The target is a BsuPI domain-containing protein from Actinomycetota, annotated as an intracellular proteinase inhibitor. Its binding site is a patch of strands and adjoining loops, and the binder is an 88-residue miniprotein. All structures and binding effects described here are computed, and none is measured experimentally.

Target sequence: MPIADTKGPQRRVLAIEVRPVKPSQGEAGIPLSRGRTLPFTVRRQWIAPAGHYAERFYIVDKDSREIIWEGPERRQTTWGLQGATEEKTTVEDSIRLNPGSYLLVFALGGVSGGEFDVEAFEVPA

Starting binder sequence: HHNLHGNFYVDLPEDVQITEKNIRDFRNVLSAIEAAAEESDEKEEYREFYEKARYFFQELAKLVKDPKIRRKLLELVARAEALIRRLQ

The predicted pose of the binder on its target:
Amino acid sequence: MPIADTKGPQRRVLAIEVRPVKPSQGEAGIPLSRGRTLPFTVRRQWIAPAGHYAERFYIVDKDSREIIWEGPERRQTTWGLQGATEEKTTVEDSIRLNPGSYLLVFALGGVSGGEFDVEAFEVPA
Amino acid sequence: HHNLHGNFYVDLPEDVQITEKNIRDFRNVLSAIEAAAEESDEKEEYREFYEKARYFFQELAKLVKDPKIRRKLLELVARAEALIRRLQ
């Protein structure tokens, strides 16, 4: 019998990858042009109990914890089998963002699945 | 069409083991999708979720050796098909 109080959160993001859509812009992070985001992808791997959930992710200021950008709601279905479910999203919104370090925060059914450091960087002209 | 296979596990082994707990979870998830569809103004969007479920259960039924579990998976296929028909 597993010890329930030693289990981690039931909804957790195991890993993420954030990168520009165009490889020539960089290998990792959120590309910027004149203080606005260029298209980028967010790949993440979820572990969650079997369910049908609403998912969102957010760009959050590291110091103030203010939400800078709230992503649209997406539907996620997990069947409860062993292993993570991978999802990839392209963000094409033009988000006003200064170069620097931010948090990328993920929620599944309103429950936080984790926070990850992400860099936003100006693409050279 | 490629999206019908989205949100499946990256590598579903041919020797996957499906337990009675898994079957209970599958039933509950399908019920959760149905409940979400009942609350939605755009019920047709749920056809894709039901078709993905049908495909998922059918593929598992092909892999499972236990005839009792396979039969339960096929019942879930039939349930998903019925839900698709109700959207007509």
């Amino acid at each position: 019998m597993p010890i329930a109080d030693t289990k981690g959160p039931q909804r957790r993001v195991l890993a993420i990858e954030v990168r520009p859509v165009k490889p020539s812009q960089g290998e990792a992070g959120i590309p910027l042009s004149r203080g606005r985001t260029l298209p980028f992808t967010v790949r993440r791997q979820w572990i969650a109990p079997a369910g049908h959930y609403a998912e969102r992710f957010y760009i959050v200021d590291k110091d103030s914890r203010e939400i800078i950008w709230e992503g649209p709601e997406r539907r996620q279905t997990t069947w409860g089998l062993q292993g993570a479910t991978e999802e990839k999203t392209t963000v094409e919104d033009s988000i006003r963002l200064n170069p620097g370090s931010y948090l990328l925060v993920f929620a599944l059914g309103g429950v936080s699945g984790g926070e990850f450091d992400v860099e936003a960087f100006e693409v050279p002209a | 069409h490629h999206n019908l296979h989205g949100n499946f596990y990256v590598d579903l082994p041919e020797d996957v083991q499906i337990t009675e707990k898994n079957i209970r979870d599958f039933r509950n998830v399908l019920s959760a999708i149905e409940a979400a569809a009942e609350e939605s103004d755009e019920k047709e969007e749920y056809r894709e979720f039901y078709e993905k479920a049908r495909y998922f259960f059918q593929e598992l039924a092909k892999l499972v050796k236990d005839p009792k579990i396979r039969r339960k998976l096929l019942e879930l296929v039939a349930r998903a098909e019925a839900l698709i028909r109700r959207l007509q």

In the starting complex, binder F26, V29, A53, F56 and F57, from helices 1 and 2, surround the target loop residue W79. Binder I18, F26 and F56 meet target L81. Binder D25 and V29 lie against target A50, while I33 and F49 cover target H52. Each mutant is compared with the template, the best design up to that point. All mutations are in the binder.

## Mutant 1: N22F+A53Y

N22 in helix 1 grazes target G80 and L81, and A53 in helix 2 rests against target W79. Built from the starting design, this mutant is predicted to be much the weaker binder. It cannot be placed reliably on the target. Tyrosine may be too large for the space beside target W79, although N22F could also contribute.

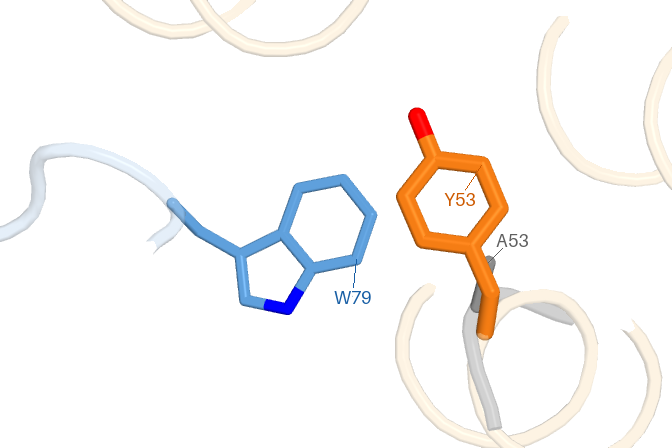
A53Y, overlaid on the earlier pose near target W79, with the old side chain gray, the new one orange and the target blue. Each close-up shows one of several predicted models, with close polar atoms joined by dashes; the text follows the consensus of the predictions, so the two can differ.

## Mutant 2: N7R+F56V

The loop residue N7 lightly contacts target R75, Q76 and T85 to E87, while F56 in helix 2 lies against target W79 and L81. Predicted binding moves in neither direction, and the template stays. In a shifted pose, R7 has no lasting contact and V56 only brushes target W79. The contacts do not explain why the reduced packing is tolerated.

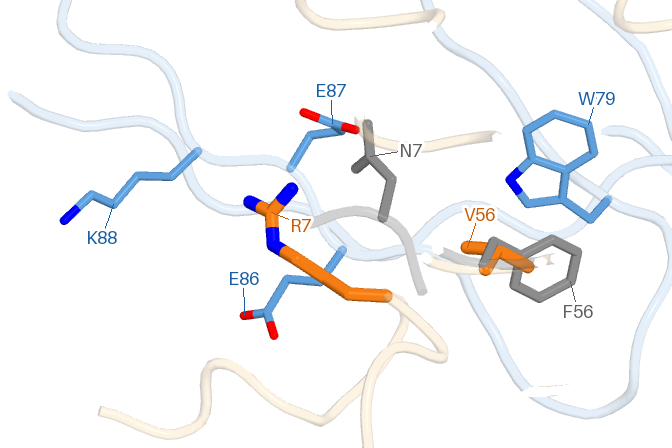
N7R+F56V near target W79, E86, E87 and K88, with the old binder overlaid on the new pose.

## Mutant 3: F49S+A53M

In helix 2, F49 covers target H52 and R75, and A53 meets target W79. Modelled recognition of the target is poorer in this mutant. The pose shifts, M53 still meets target W79, and S49 only skims its former partners. Binder E45 gains a salt bridge to target R75, against which binder Y46 also settles. These gains may not replace the aromatic ring, but neither mutation is tested alone.

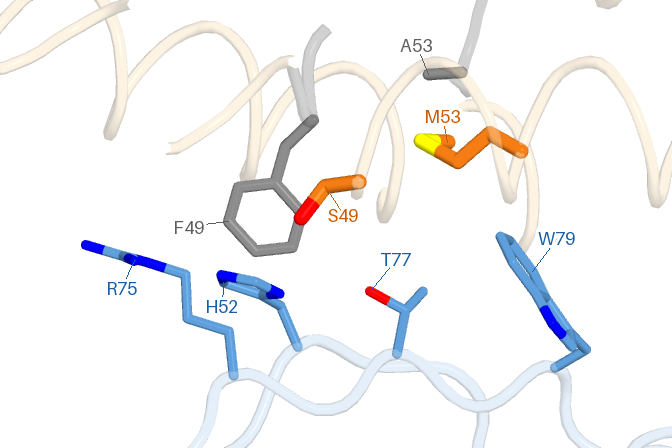
F49S+A53M with target H52, R75, T77 and W79.

## Mutant 4: V10I+F56S

V10 in strand 1 has no consistent target contact, whereas F56 meets target W79 and L81. With both mutations in place, the binder is predicted to underperform the template. It repositions, bringing I10 to target L81 and L4 to target R75 in place of F49. S56 loses contact, so removing a large hydrophobic group is a plausible cause.

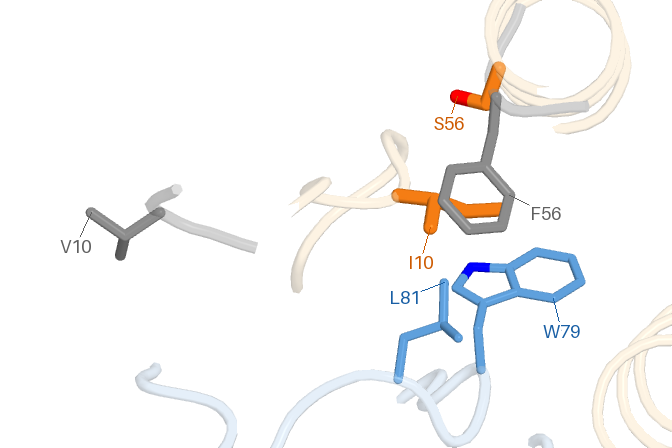
V10I+F56S near target W79 and L81, with the old binder overlaid on the new pose.

## Mutant 5: Y9S+E39R

Y9 in strand 1 grazes target A84 and T85, and E39 in helix 1 has no regular target partner. The binder bearing both mutations is predicted to outperform the template and replaces it.

In the altered pose, binder S9 and N7 form backbone-to-backbone hydrogen bonds with target E86 and K88, respectively, and binder F8 lies against target T85 and E87. R39 remains without a partner. A smaller residue at position 9 may let the strands approach and pair, although a charge effect from E39R cannot be excluded.

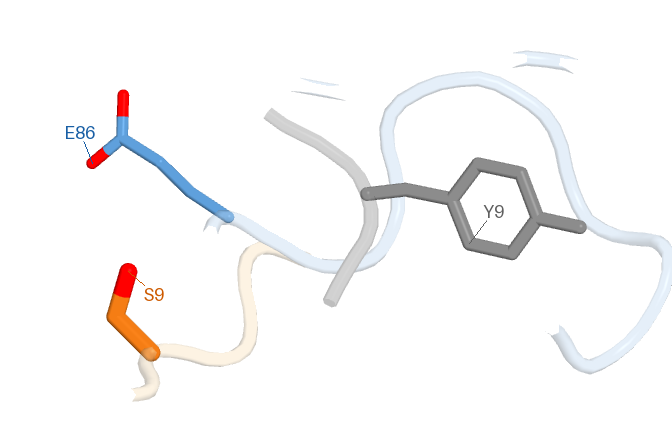
Y9S near target E86, with the old binder overlaid on the new pose.

## Mutant 6: F8Y

F8 in strand 1 rests against target T85 and E87. The mutant is the stronger predicted binder and becomes the template. Y8 stays against target T85 and forms a hydrogen bond with target W79. The added hydroxyl probably accounts for the gain, supplying a polar link to the central tryptophan while the ring continues to bury surface.

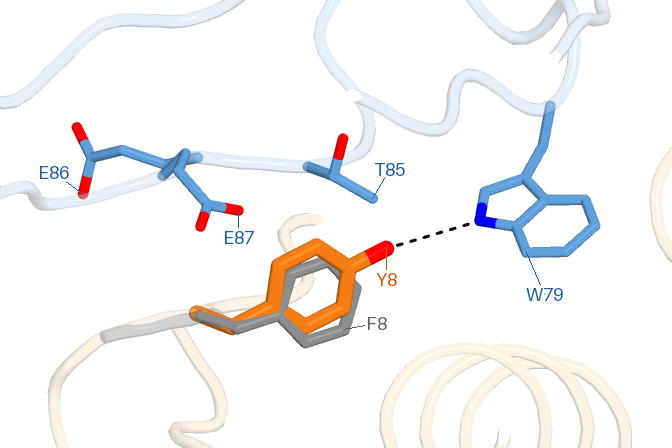
F8Y with target W79, T85, E86 and E87.

## Mutant 7: L12G+I33V

The loop residue L12 brushes target L81 and A84, and I33 in helix 1 contacts target H52. Predicted binding moves sharply downward. V33 keeps its partner, but G12 has none and the pose changes. Despite new contacts elsewhere, hydrogen bonds from binder G6 and N7 to target K88, and from Y8 to target W79, disappear. Glycine may loosen the loop following the paired strand, though its effect is not isolated.

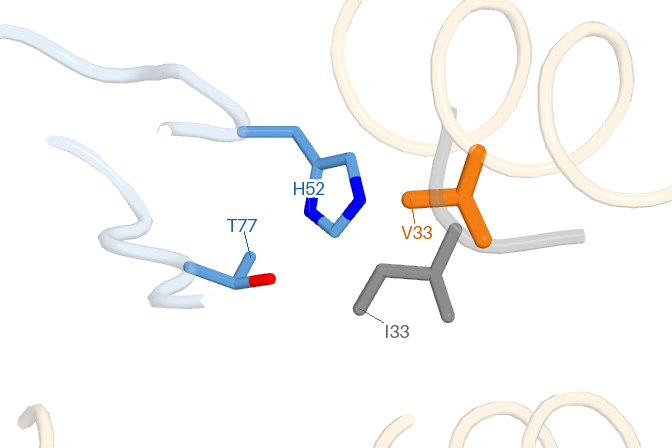
I33V with target H52 and T77.

## Mutant 8: F56Y

In the current template, F56 contacts target W79, L81 and T85. Computed recognition of the target is far poorer in the mutant. Y56 retains target W79 and L81 but not T85, and backbone hydrogen bonds from binder G6 to target K88 and from D11 to target A84 are lost. The hydroxyl probably fits badly beside the paired strands.

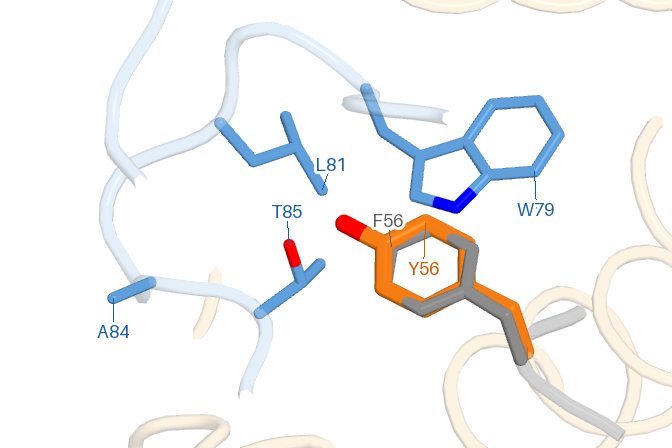
F56Y with target W79, L81, A84 and T85.

## Mutant 9: F26L+Y46L

F26 in helix 1 lies against target W79 and L81, while Y46 in helix 2 skims target H52. With both leucines in place, the binder is expected to fall far below the template. L26 keeps only target W79, and L46 loses contact. Binder G6, D25 and F56 also release target K88, A50 and T85, respectively. One or both rings may support the surrounding interface.

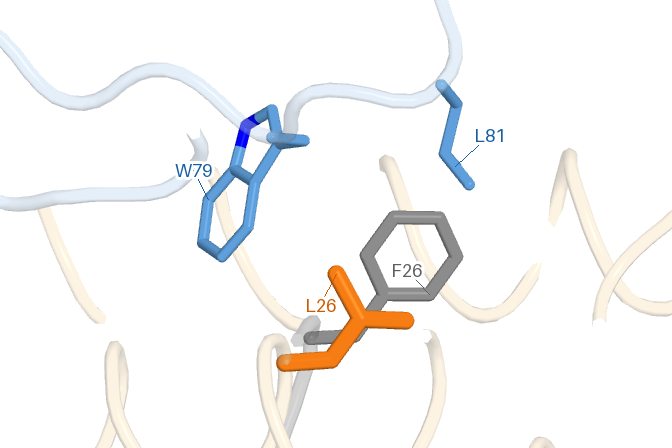
F26L with target W79 and L81.

## Mutant 10: N22T+A36L

In helix 1, N22 lightly contacts target L81, as A36 does target H52. The binder bearing these mutations is predicted to perform far worse than the template. T22 loses contact, and L36 only grazes target H52 and R75. Binder G6 and D25 again release target K88 and A50. Added bulk, or threonine's low helix preference, may disturb how the helix sits.

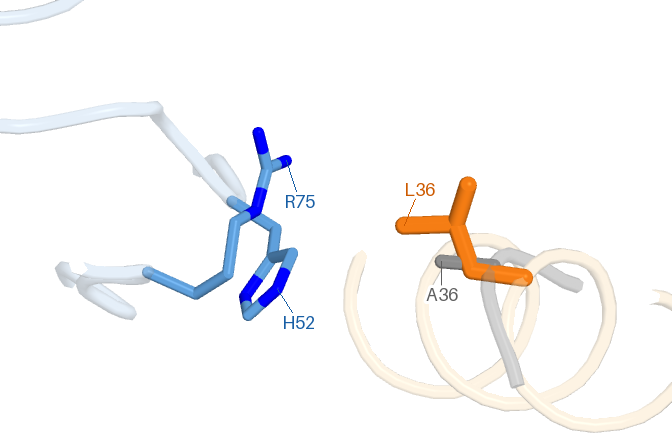
A36L with target H52 and R75.

## Mutant 11: Y46F+V77I

Y46 skims target H52, and V77 in helix 3 makes no sustained target contact. This mutant is the stronger predicted binder and is carried forward as the template. F46 still only brushes target H52, and I77 has no target partner, so the contacts do not explain the gain. Better packing within the binder is one possibility.

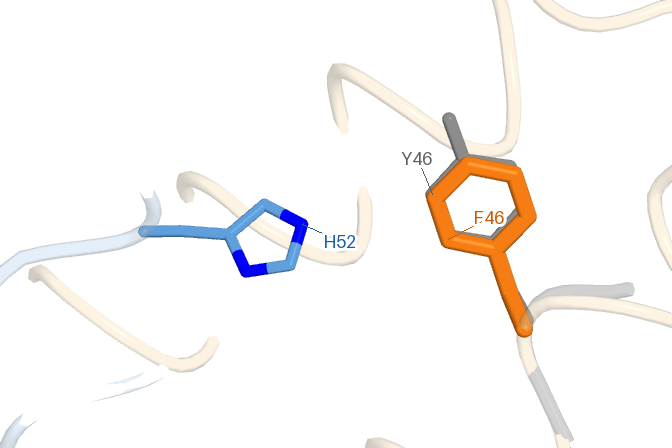
Y46F with target H52.

## Mutant 12: V29L

V29 in helix 1 fits against target A50, G51 and W79. Predicted binding drops steeply. L29 keeps target G51 and W79, but both it and binder D25 lose target A50. Binder F49 exchanges target R75 for T77 and W79. The longer side chain probably crowds a place where the helix closely approaches the target backbone.

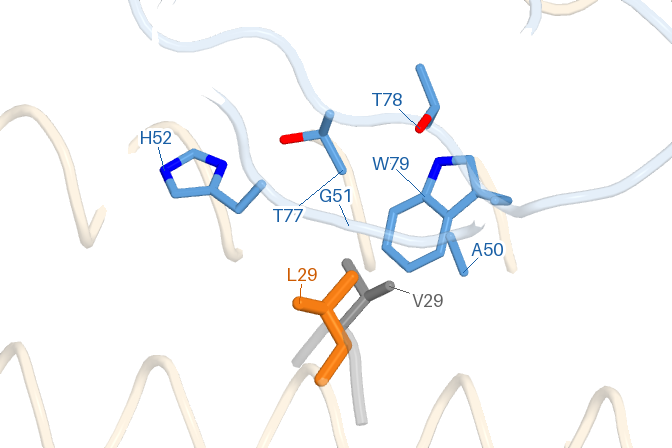
V29L with target A50, G51, H52, T77, T78 and W79.

## Mutant 13: F56L

F56 spans target W79, L81 and T85. Modelled recognition is much poorer with leucine. L56 misses target T85, and binder G6 loses its bond to target K88, although F26 gains contact with target L81. As with tyrosine, the result suggests that phenylalanine's shape matters once the strands pair. Valine is tolerated in mutant 2, but that comparison precedes the pairing.

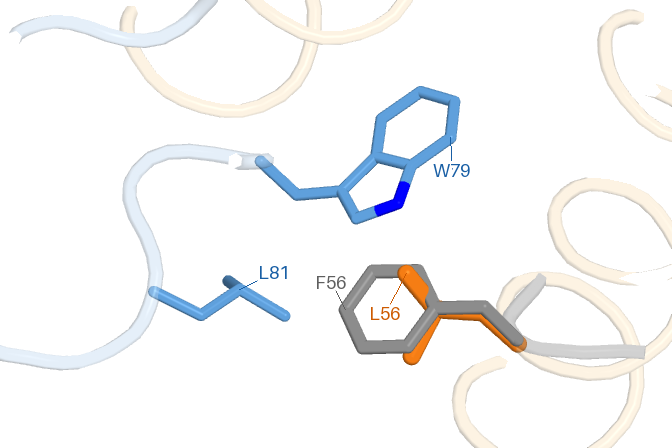
F56L near target W79 and L81, with the old binder overlaid on the new pose.

## Mutant 14: N7F

The backbone of loop residue N7 is hydrogen-bonded to that of target K88. With phenylalanine in place, the binder is predicted to underperform the template by a wide margin. F7 makes no lasting contact, and neighbouring G6 also releases target K88. Although these bonds use the binder's backbone, asparagine may favor the loop conformation that permits them.

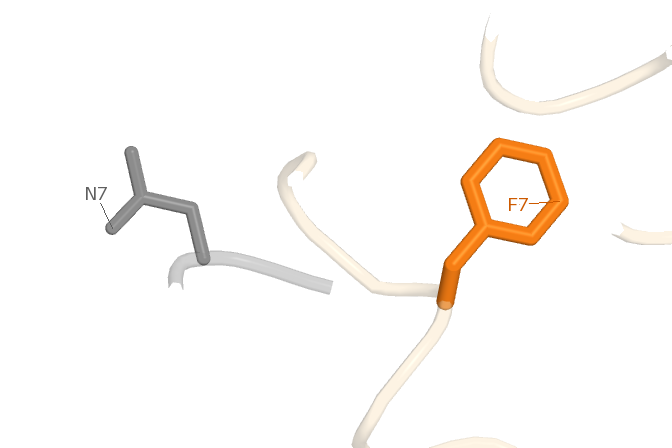
N7F, with the old binder overlaid on the new pose and no target residue close enough to draw.

## Mutant 15: N22L+V29F

N22 grazes target L81, and V29 sits against target A50, G51 and W79. The binder bearing both mutations falls far short of the template in predicted binding. No reliable bound arrangement emerges. Crowding by F29 would agree with the V29L result, but N22L may share responsibility.

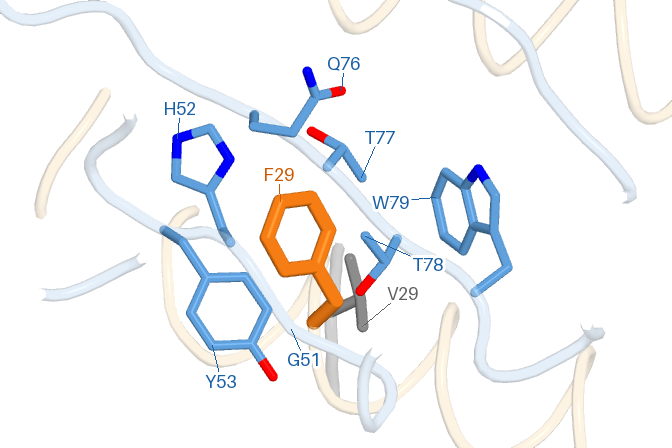
V29F, overlaid on the earlier pose near target G51 to Y53 and Q76 to W79.

## Mutant 16: V29S

V29 presents a nonpolar surface to target A50, G51 and W79. The serine mutant is predicted to be neither stronger nor weaker, and the template is retained. S29 stays against target G51 and W79 and forms hydrogen bonds with the backbone of target G51 and T78. Binder I33 reaches target T77, while R39 nears the like-charged target R75. The new hydrogen bonds may offset the smaller hydrophobic surface.

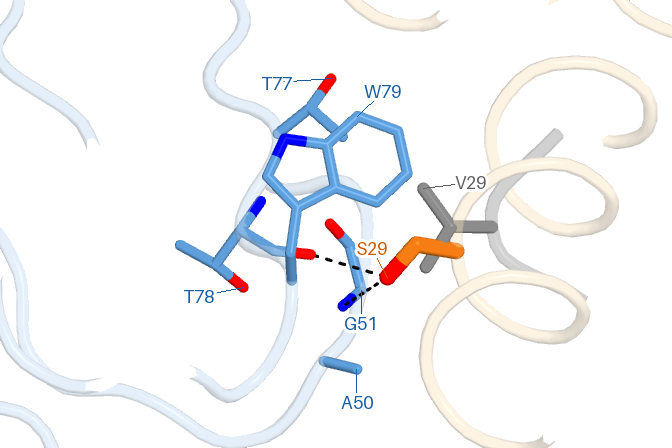
V29S with target A50, G51, T77, T78 and W79.

## Mutant 17: I18M+V29A

The loop residue I18 rests against target L81, and V29 against target A50, G51 and W79. Computed binding moves strongly downward. A29 keeps valine's partners, but M18 loses contact and binder G6 releases target K88. Binder F26 and I33 gain target L81 and T77, respectively. The cause may be the lost isoleucine contact, or alanine offering neither valine's bulk nor serine's hydroxyl.

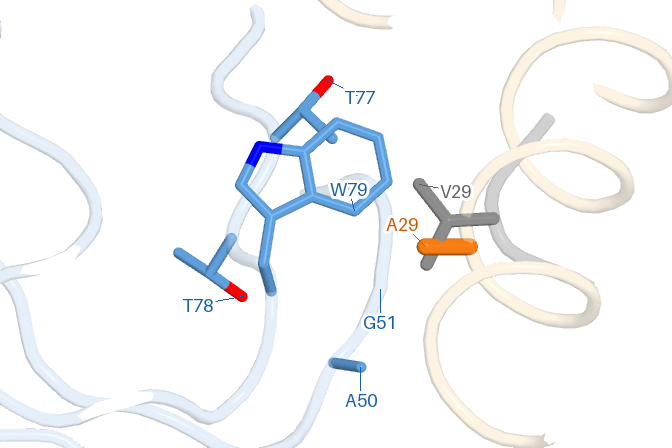
V29A with target A50, G51, T77, T78 and W79.

## Final design and target preferences

The best design is mutant 11, which carries F8Y+Y9S+E39R+Y46F+V77I. Its predicted binding is far better than that of the starting design, and its interface is modelled with confidence.

Final binder sequence: HHNLHGNYSVDLPEDVQITEKNIRDFRNVLSAIEAAAERSDEKEEFREFYEKARYFFQELAKLVKDPKIRRKLLELIARAEALIRRLQ

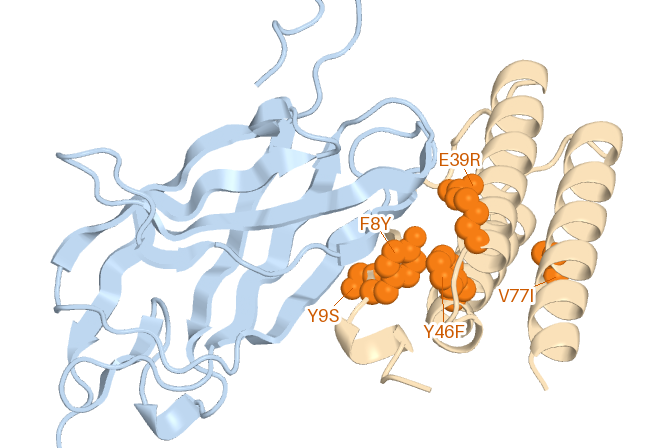
The final complex, with the target pale blue, the binder pale orange and side chains that differ from the start as orange spheres.

The predictions favor a hydrophobic enclosure for target W79 and L81, formed by binder I18, F26, V29, A53, F56, F57 and L60. Position 56 prefers phenylalanine, which also reaches target T85, over tyrosine or leucine. Position 29 suits a compact side chain, either valine for packing or serine for hydrogen bonding. Nearby, binder I33 and F49 cover target H52, and binder K52 forms a salt bridge with target E87.

They also favor backbone pairing of binder G6, N7, S9 and D11 with target K88, E86 and A84. This segment does best with asparagine at 7, tyrosine at 8 and, probably, a small residue at 9. Changes to avoid include extra bulk at 29 and, less certainly, large residues at 53 or removal of the rings at 26 and 49. Loss of the bond between binder G6 and target K88 repeatedly accompanies large drops in predicted binding, even after mutations elsewhere, which suggests that helix packing and strand pairing depend on each other.